# Mutating a nanobody against an archaeal EVE domain protein

The target is an EVE domain-containing protein from an unclassified Candidatus Bathyarchaeota archaeon, and the sequence here may be just one domain of it.

Target sequence: MFPAGYILRIKHREWVQQVFDSMSYYTSIYRKWATGQIIIFAHKTDKGDSFIGFGIIGTTREFADLSEEEKRLCEQHGWKTAIDLTFMKKFSKPLPVKETFLAETLRRGKFLHGLALDDSQIRELLSQAGE

The site spans two helical stretches, E14 to S22 and E69 to H77, along with strand residues S24, Y26, D84 and L85 and loop residues K11, H12, M23 and W79. The binder is a 122-residue nanobody (VHH).

Starting nanobody: QVQLVESGGGVVQAGGSLRLSCAASGSIFIIESMAWYRQAPGNVRRLVAAIYVLRGRLNYEDSVRGRFTISRDNAENTVSLQMNSLKPEDTAIYYCNVFYWLKGDDDLHESWGQGTQVTVSS

Folding the sequences together gives this model.
């Protein structure tokens, strides 16, 4: 019933390092996040939208459970949830979305951010990224 | 603009200790991370130690784990690196790095110090 994972976008290049190093991702979108789900991270590179790595959800924390400093930051950005990862890995080279089965979704203008993926889709993306 | 002031570098004999300090000045809303990097001649700048403030996570390069300790003074926006049991291999320019948020600004900002030389003689 739950998706095997989701695509989440990292908007700014400066955030990429911080997300992978802190192993936390803040978001305004609502999903039924679950321990063990896989997040495929997307970021715009010189070759367009690309998958740059993945992580495994450990826990999620809603706004009320955030630290006071996290609440202040989240209020400024409209973020409501922290996703805390237990494992993260960058791909050795970015995988352009246009080179994957999601190329048609991208050409049709559908948002990738928050897109649910099933187990076979995740296995295919990870295999194509050399994982 | 946030400015970083490093201090504490110098020359020391192998086995000795140094303490680096870096103070961040300017208007800061939230510190995201504070870190020390180093660059030896002919090499790329590499992470030595970092504090990821919101998660409270520390990270150390393997070669310094157990010898170096990164710490933060919450009241002063100051990060320090206590370097014990120094080896000639630790010789490098050490740079302070801070990622931070400004009030009303959606972007994550980065600042670097100018660097401080650490030289460990045999």
């Amino acid at each position: 019933m739950f998706p095997a994972g989701y695509i989440l976008r990292i908007k700014h290049r400066e955030w990429v390092q911080q997300v992978f190093d802190s192993m936390s991702y803040y978001t305004s979108i609502y999903r039924k996040w679950a321990t063990g789900q896989i997040i495929i991270f997307a970021h715009k590179t010189d070759k367009g939208d690309s998958f740059i790595g993945f992580g495994i959800i450990g826990t999620t924390r809603e706004f009320a459970d955030l630290s006071e400093e996290e609440k202040r930051l989240c209020e400024q950005h409209g973020w409501k949830t922290a996703i805390d990862l237990t494992f993260m890995k960058k791909f050795s080279k970015p995988l352009p979305v246009k080179e994957t089965f999601l190329a048609e979704t991208l050409r049709r203008g559908k948002f990738l951010h928050g897109l649910a993926l099933d187990d076979s889709q995740i296995r295919e993306l990870l295999s194509q990224a050399g994982e | 603009q946030v400015q970083l002031v490093e201090s504490g570098g110098g020359v020391v004999q192998a086995g000795g200790s140094l303490r680096l300090s870096c103070a961040a000045s300017g208007s800061i809303f939230i510190i995201e991370s504070m870190a020390w990097y180093r660059q030896a001649p002919g090499n790329v700048r590499r992470l030595v130690a970092a504090i990821y403030v919101l998660r409270g996570r520390l990270n150390y390069e393997d070669s310094v784990r157990g010898r170096f300790t990164i710490s933060r003074d919450n009241a002063e926006n100051t990060v320090s690196l206590q370097m014990n049991s120094l080896k000639p291999e630790d010789t490098a320019i050490y740079y302070c790095n801070v990622f931070y948020w400004l009030k009303g600004d959606d972007d994550l900002h980065e600042s670097w110090g100018q660097g401080t030389q650490v030289t460990v003689s045999s």

Numbering is sequential along each chain and follows no antibody scheme. All structures and binding effects here are computed, and none has been tested experimentally. Every mutation is in the nanobody, and each variant is built on and compared with the working design, meaning the best one so far.

## I30W and K103A

Computed binding goes down sharply with I30W and K103A. In CDR1, I30 packs against target E69 and R72, while K103 in CDR3 only grazes target Q76. The variant has no reliable pose. Tryptophan may be too bulky for its spot, but the two mutations can't be separated, and the starting sequence remains the working design.

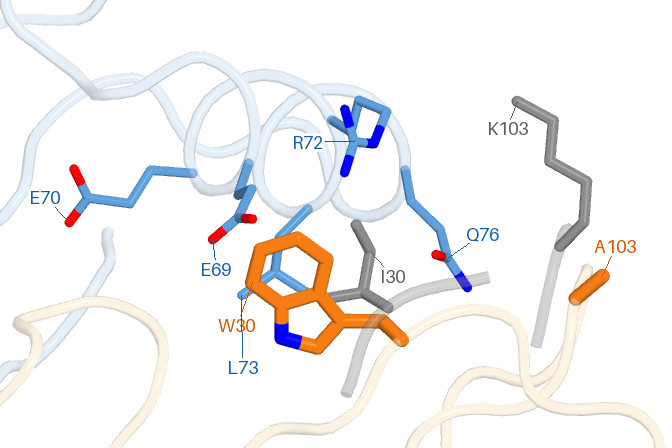
I30W and K103A near target E69, R72 and Q76, with old side chains gray, new ones orange and target residues blue. In every panel, a dashed line is a polar contact in that particular model; only those that persist from model to model count as bonds in the text.

## W101V

W101V ranks far lower and is dropped. This CDR3 tryptophan lies against target W15, L73, H77 and W79, a largely aromatic and hydrophobic patch. With valine, the nanobody can't be placed confidently. A small branched side chain probably cannot cover the surface that the broad indole ring does.

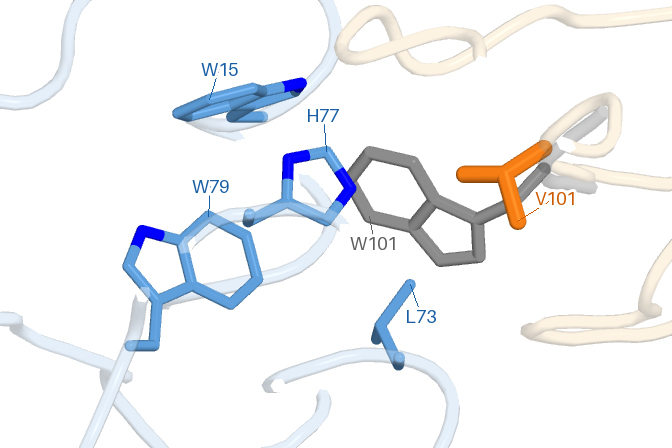
W101V, laid onto the earlier design's pose, with target W15, L73, H77 and W79.

## L54V and R55Y

Together, L54V and R55Y greatly weaken the modelled interaction and are discarded. In CDR2, L54 rests on target Y26, E69 and E70, and R55 hydrogen-bonds to target S24 and packs on D84. No dependable pose emerges afterwards. Shortening the leucine could matter, as could removing a positive charge near an aspartate.

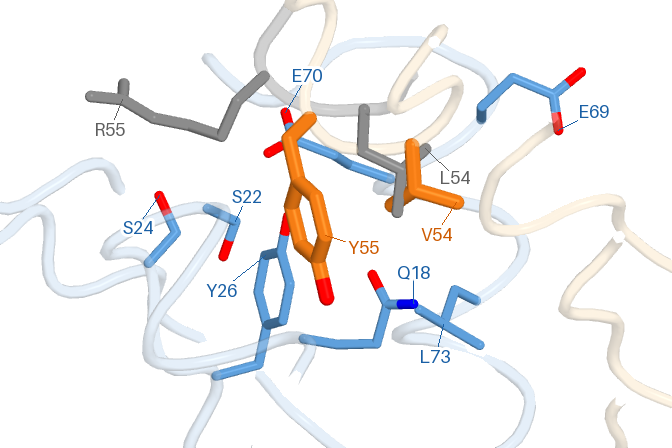
L54V and R55Y with target residues including S24, Y26, E69 and E70.

## Y52L and L54I

Predicted affinity decreases steeply with Y52L and L54I, so neither is kept. Y52 in CDR2 hydrogen-bonds to target D21 and packs on D21 and S22, whereas leucine hardly reaches them. I54 keeps the leucine's contacts and adds target L73, and several neighbouring contacts shift. The loss at 52 looks the likelier cause, though this pair alone can't establish that.

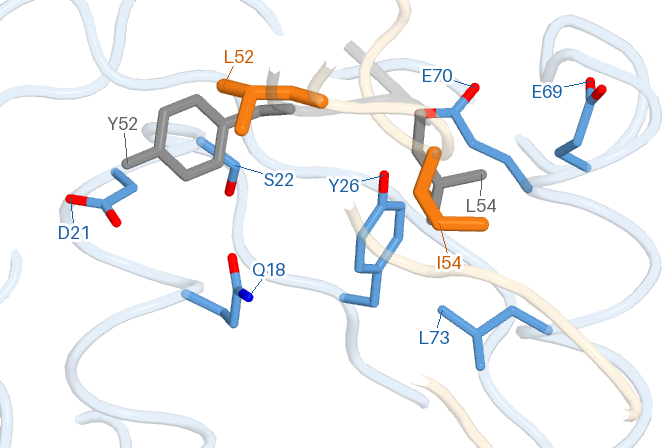
Y52L and L54I with target D21, S22, Y26, E69, E70 and L73.

## D107E

D107E leaves predicted binding essentially unchanged and isn't adopted. The CDR3 aspartate hydrogen-bonds to target H12. The longer glutamate loses that bond and sits near the like-charged target E14, while framework Y37 loses its bond to target Q17. Apparently neither bond is essential.

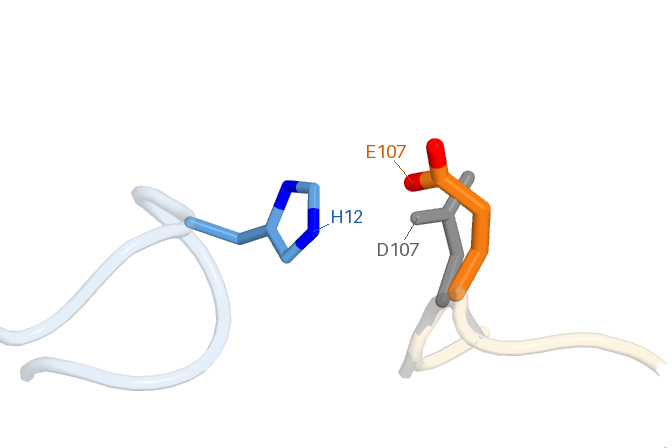
D107E beside target H12.

## G104V

With G104V, predicted binding is reduced, and the glycine stays. G104 in CDR3 hydrogen-bonds to target Q76 through its backbone, but valine makes no stable contact. The nanobody's K103 gains a backbone bond to Q76 and D106 settles against target H77, which suggests the loop rearranges. Glycine may allow a backbone shape that a branched residue resists.

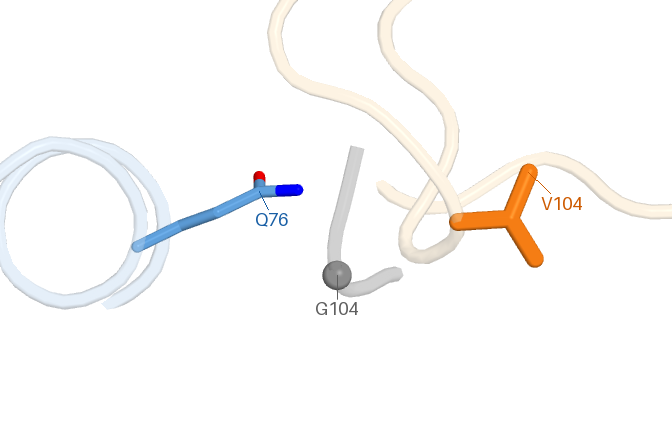
G104V beside target Q76.

## L54P and G104T

The variant with L54P and G104T ranks much lower and is set aside. It replaces both the leucine on target Y26, E69 and E70 and the glycine bonded to target Q76, and its pose is uncertain. Proline restricts the backbone and threonine branches like valine, so either could be responsible.

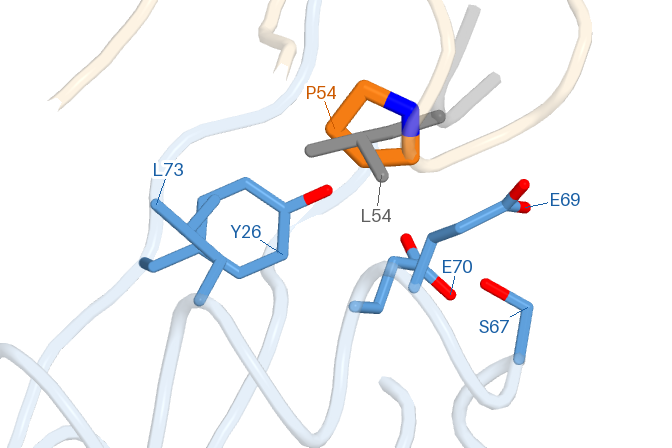
L54P with target Y26, S67, E69, E70 and L73.

## R57F and K103R

The modelled interaction gets weaker with R57F and K103R, and both are left behind. R57 in CDR2 hydrogen-bonds to the backbone of target D21 and packs on M23. Phenylalanine has no side-chain donor and simply leans on target S22, while the nanobody's Y52 and R55 also lose hydrogen bonds. R103 skims target Q76 much as lysine does, so I suspect position 57, without proof.

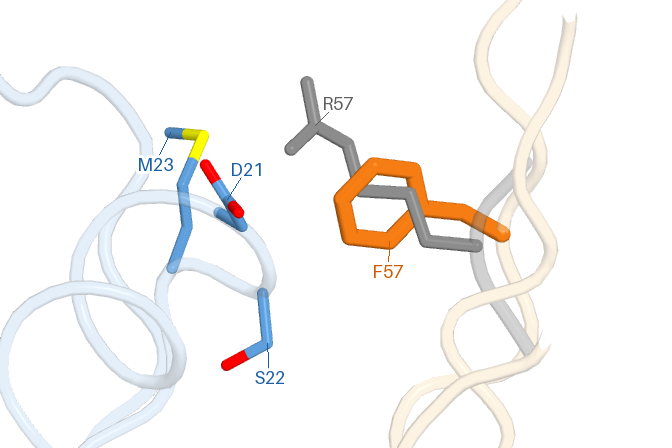
R57F with target D21, S22 and M23.

## F99V

Computed binding holds about level with F99V, which is not carried forward. F99 in CDR3 packs on target E14 and Q18, and valine reaches only Q18. The nanobody's D106 gains a backbone bond to target W15, and D107 comes close to E14. Meanwhile Y37, Y52 and R55 lose their bonds to target Q17, D21 and S24. Neither the ring at 99 nor those bonds seem indispensable.

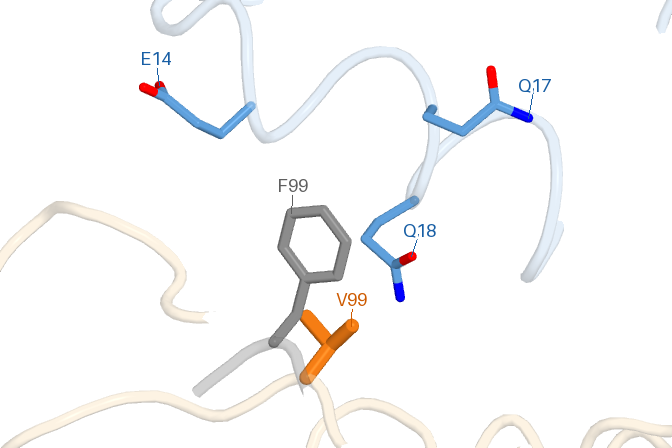
F99V with target E14, Q17 and Q18.

## D106S

D106S ranks about the same, leaving the working design as it is. The CDR3 aspartate only brushes target W15 and H77, and serine brushes just H77. Nearby, the nanobody's D107 loses its bond to target H12 and L108 slips off Q18. Aspartate seems to contribute little here.

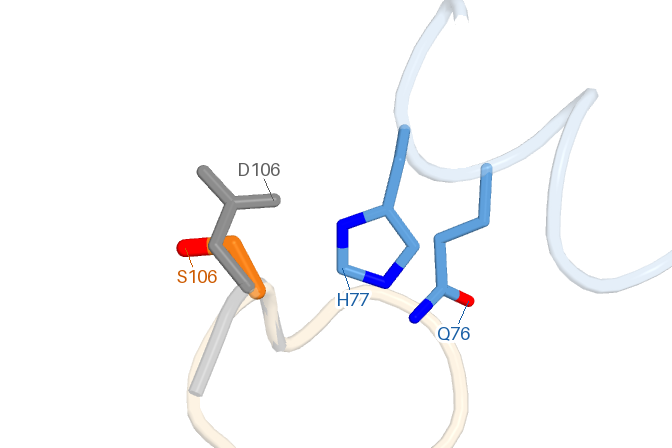
D106S with target Q76 and H77.

## Y52L

On its own, Y52L makes predicted affinity decrease heavily, so tyrosine stays. Leucine still packs on target D21 but loses both the hydrogen bond and the packing on S22. The nanobody's R55 also trades target D84 for S22.

This mutation is therefore enough to account for the earlier Y52L and L54I result. Since the F99V variant loses the same hydrogen bond at no evident cost, the tyrosine's ring probably matters more than its hydroxyl.

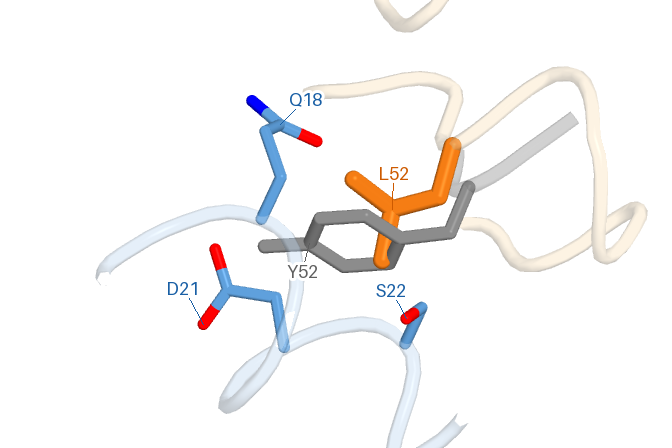
Y52L with target Q18, D21 and S22.

## F99W and D106E

Predicted binding is improved by F99W and D106E, and this variant becomes the working design. W99 packs on target E14 and Q18, as phenylalanine does. The clearer change is at 106, where aspartate hardly touches the target but glutamate forms a salt bridge with K11 and both hydrogen-bonds to and packs on H12. Its extra methylene plausibly brings the carboxylate within reach.

Elsewhere, the nanobody's framework R72 gains a salt bridge with target E69, while Y37, R55 and D107 lose their bonds to target Q17, S24 and H12. Neither mutation is tested alone, so the gain belongs to the pair.

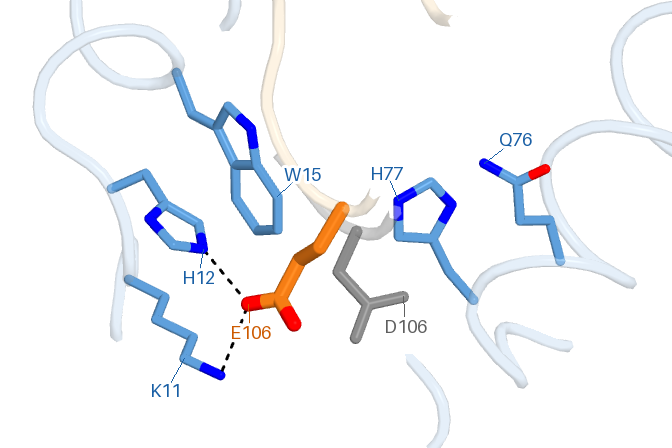
D106E with target K11, H12, W15, Q76 and H77.

## F29Q and G104Q

Adding F29Q and G104Q sends computed binding far down, and the pair is rejected. F29 in CDR1 packs on target R72 and Q76, and the nanobody's G104 backbone bonds to that same Q76. With both changed, no credible pose is found. Disturbing two contacts around one residue may be too much, though their separate costs are unknown.

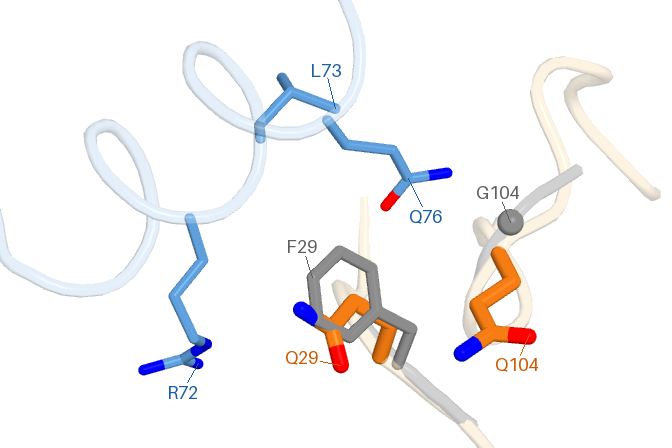
F29Q and G104Q with target R72, L73 and Q76.

## E32L

E32L makes the modelled interaction much weaker and is not retained. The CDR1 glutamate packs on target Q18, whereas leucine lies against target W15 instead. The nanobody's E106 loses its hold on H12, and R55 swaps its bond to the L85 backbone for one to S24, ending up near the target's like-charged R61. A hydrophobic residue here may pull the interface out of register.

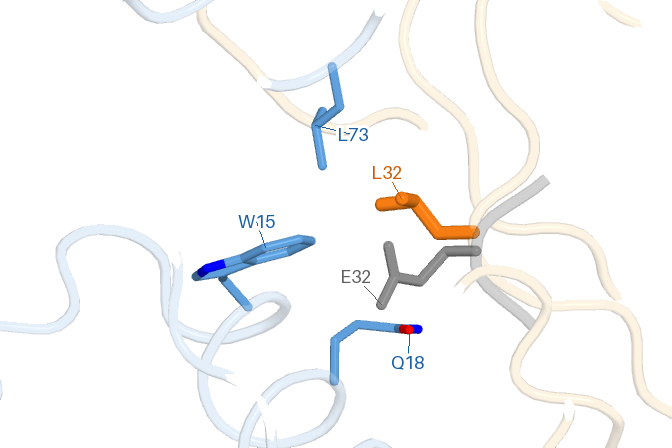
E32L with target W15, Q18 and L73.

## R57K

Predicted affinity is practically the same with R57K, so the working design keeps arginine. Lysine reproduces the bond to the target's D21 backbone and the packing on S22 and M23, suggesting that either long, positive donor will serve. The salt bridge from nanobody R72 to target E69 disappears without an apparent penalty.

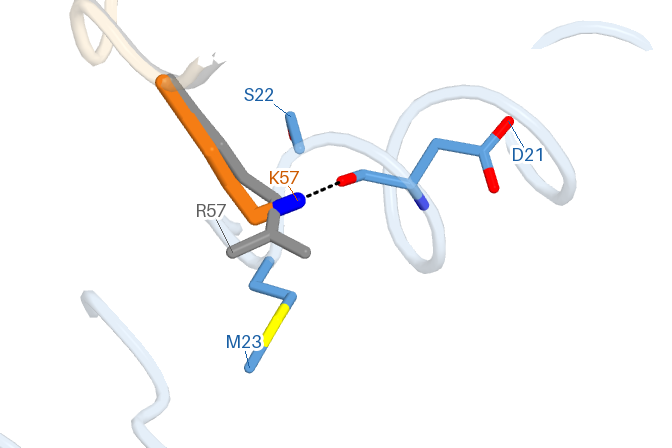
R57K with target D21, S22 and M23.

## W101M

Predicted binding is greatly reduced by W101M, and tryptophan stays. In the working design, W101 packs on target W15, L73 and H77, and methionine leaves the pose unresolved. Taken with W101V, this implies that hydrophobicity alone is insufficient and that the patch prefers a large, flat ring.

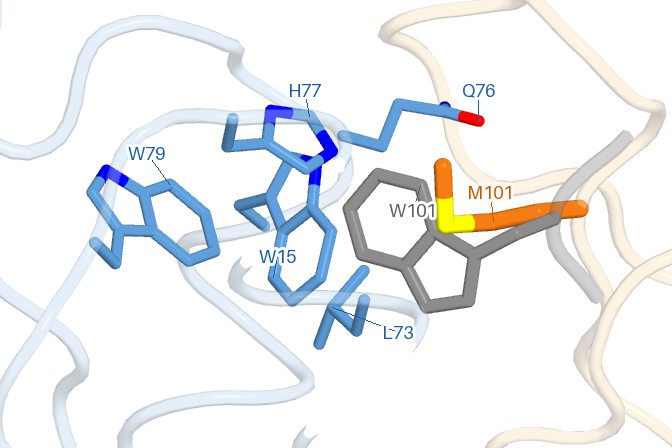
W101M with target W15, L73, Q76, H77 and W79.

## S33R

S33R ranks well below the working design, a large drop that rules it out. This CDR1 serine only lightly touches target Q18 in the current model, and arginine finds no lasting contact. The nanobody's R55 loses its bonds to the M23 and L85 backbones, bonds to S24 and D84 instead, and approaches target R61. The salt bridge to target E69 also goes. There may be too little room for arginine, forcing the neighbouring loops to adjust.

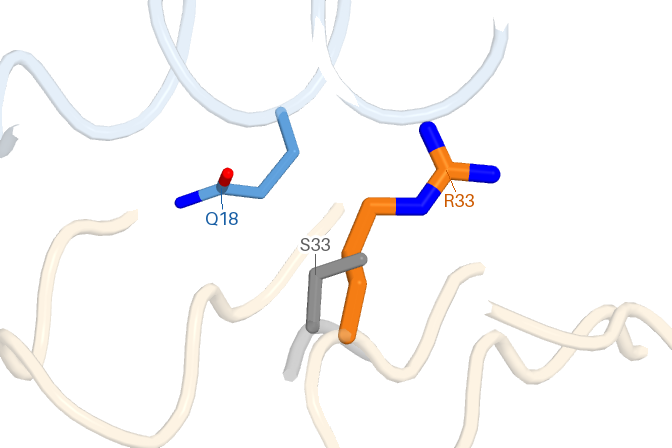
S33R beside target Q18.

## E32Q

Computed binding goes up with E32Q, which joins the working design. Glutamine packs on target Q18 just as glutamate does, and the nanobody's E106 stops packing on H12, so the contacts don't explain the gain. One possibility is that removing a negative charge helps at a site rich in acidic residues. Leucine removes that charge too, so any such benefit seems to require keeping glutamate's shape and polarity.

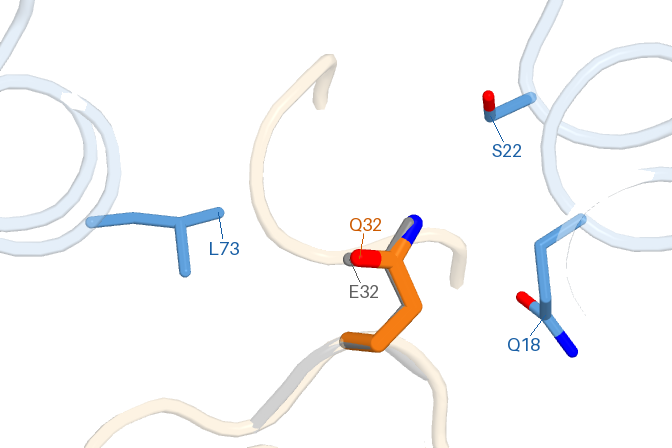
E32Q with target Q18, S22 and L73.

## The resulting design

The best design overall carries E32Q, F99W and D106E. It ranks far higher than the start, and its interface is predicted with confidence.

Final nanobody: QVQLVESGGGVVQAGGSLRLSCAASGSIFIIQSMAWYRQAPGNVRRLVAAIYVLRGRLNYEDSVRGRFTISRDNAENTVSLQMNSLKPEDTAIYYCNVWYWLKGDEDLHESWGQGTQVTVSS

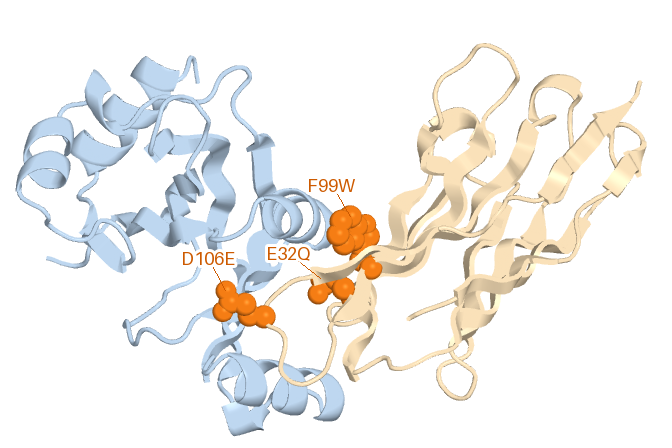
The whole final complex, with the target pale blue, the nanobody pale orange and side chains that differ from the start as orange spheres.

## What this target wants from a binder

The predictions favor two aromatic anchors on the nanobody: W101 against target W15, L73 and H77, and Y52 against target D21 and S22. Around target Q76, they favor glycine at 104, in a loop that bonds through the backbones of residues 102, 104 and 105. Around target Q18, they favor a neutral, polar glutamine at 32 and a small serine at 33.

Glutamate at 106 reaches target K11 and H12 and is favored in combination with W99, although position 99 also tolerates valine in the starting design. Arginine or lysine at 57 suits the target's D21 backbone. F29, I30, L54 and R55 are sensible to keep, with the caveat that each is changed only alongside another mutation.

The models argue against valine or methionine at 101, leucine at 52 or 32, arginine at 33, and replacing the glycine at 104. They are more forgiving of losing individual hydrogen bonds, such as those from nanobody Y37 and D107, than of losing either aromatic anchor.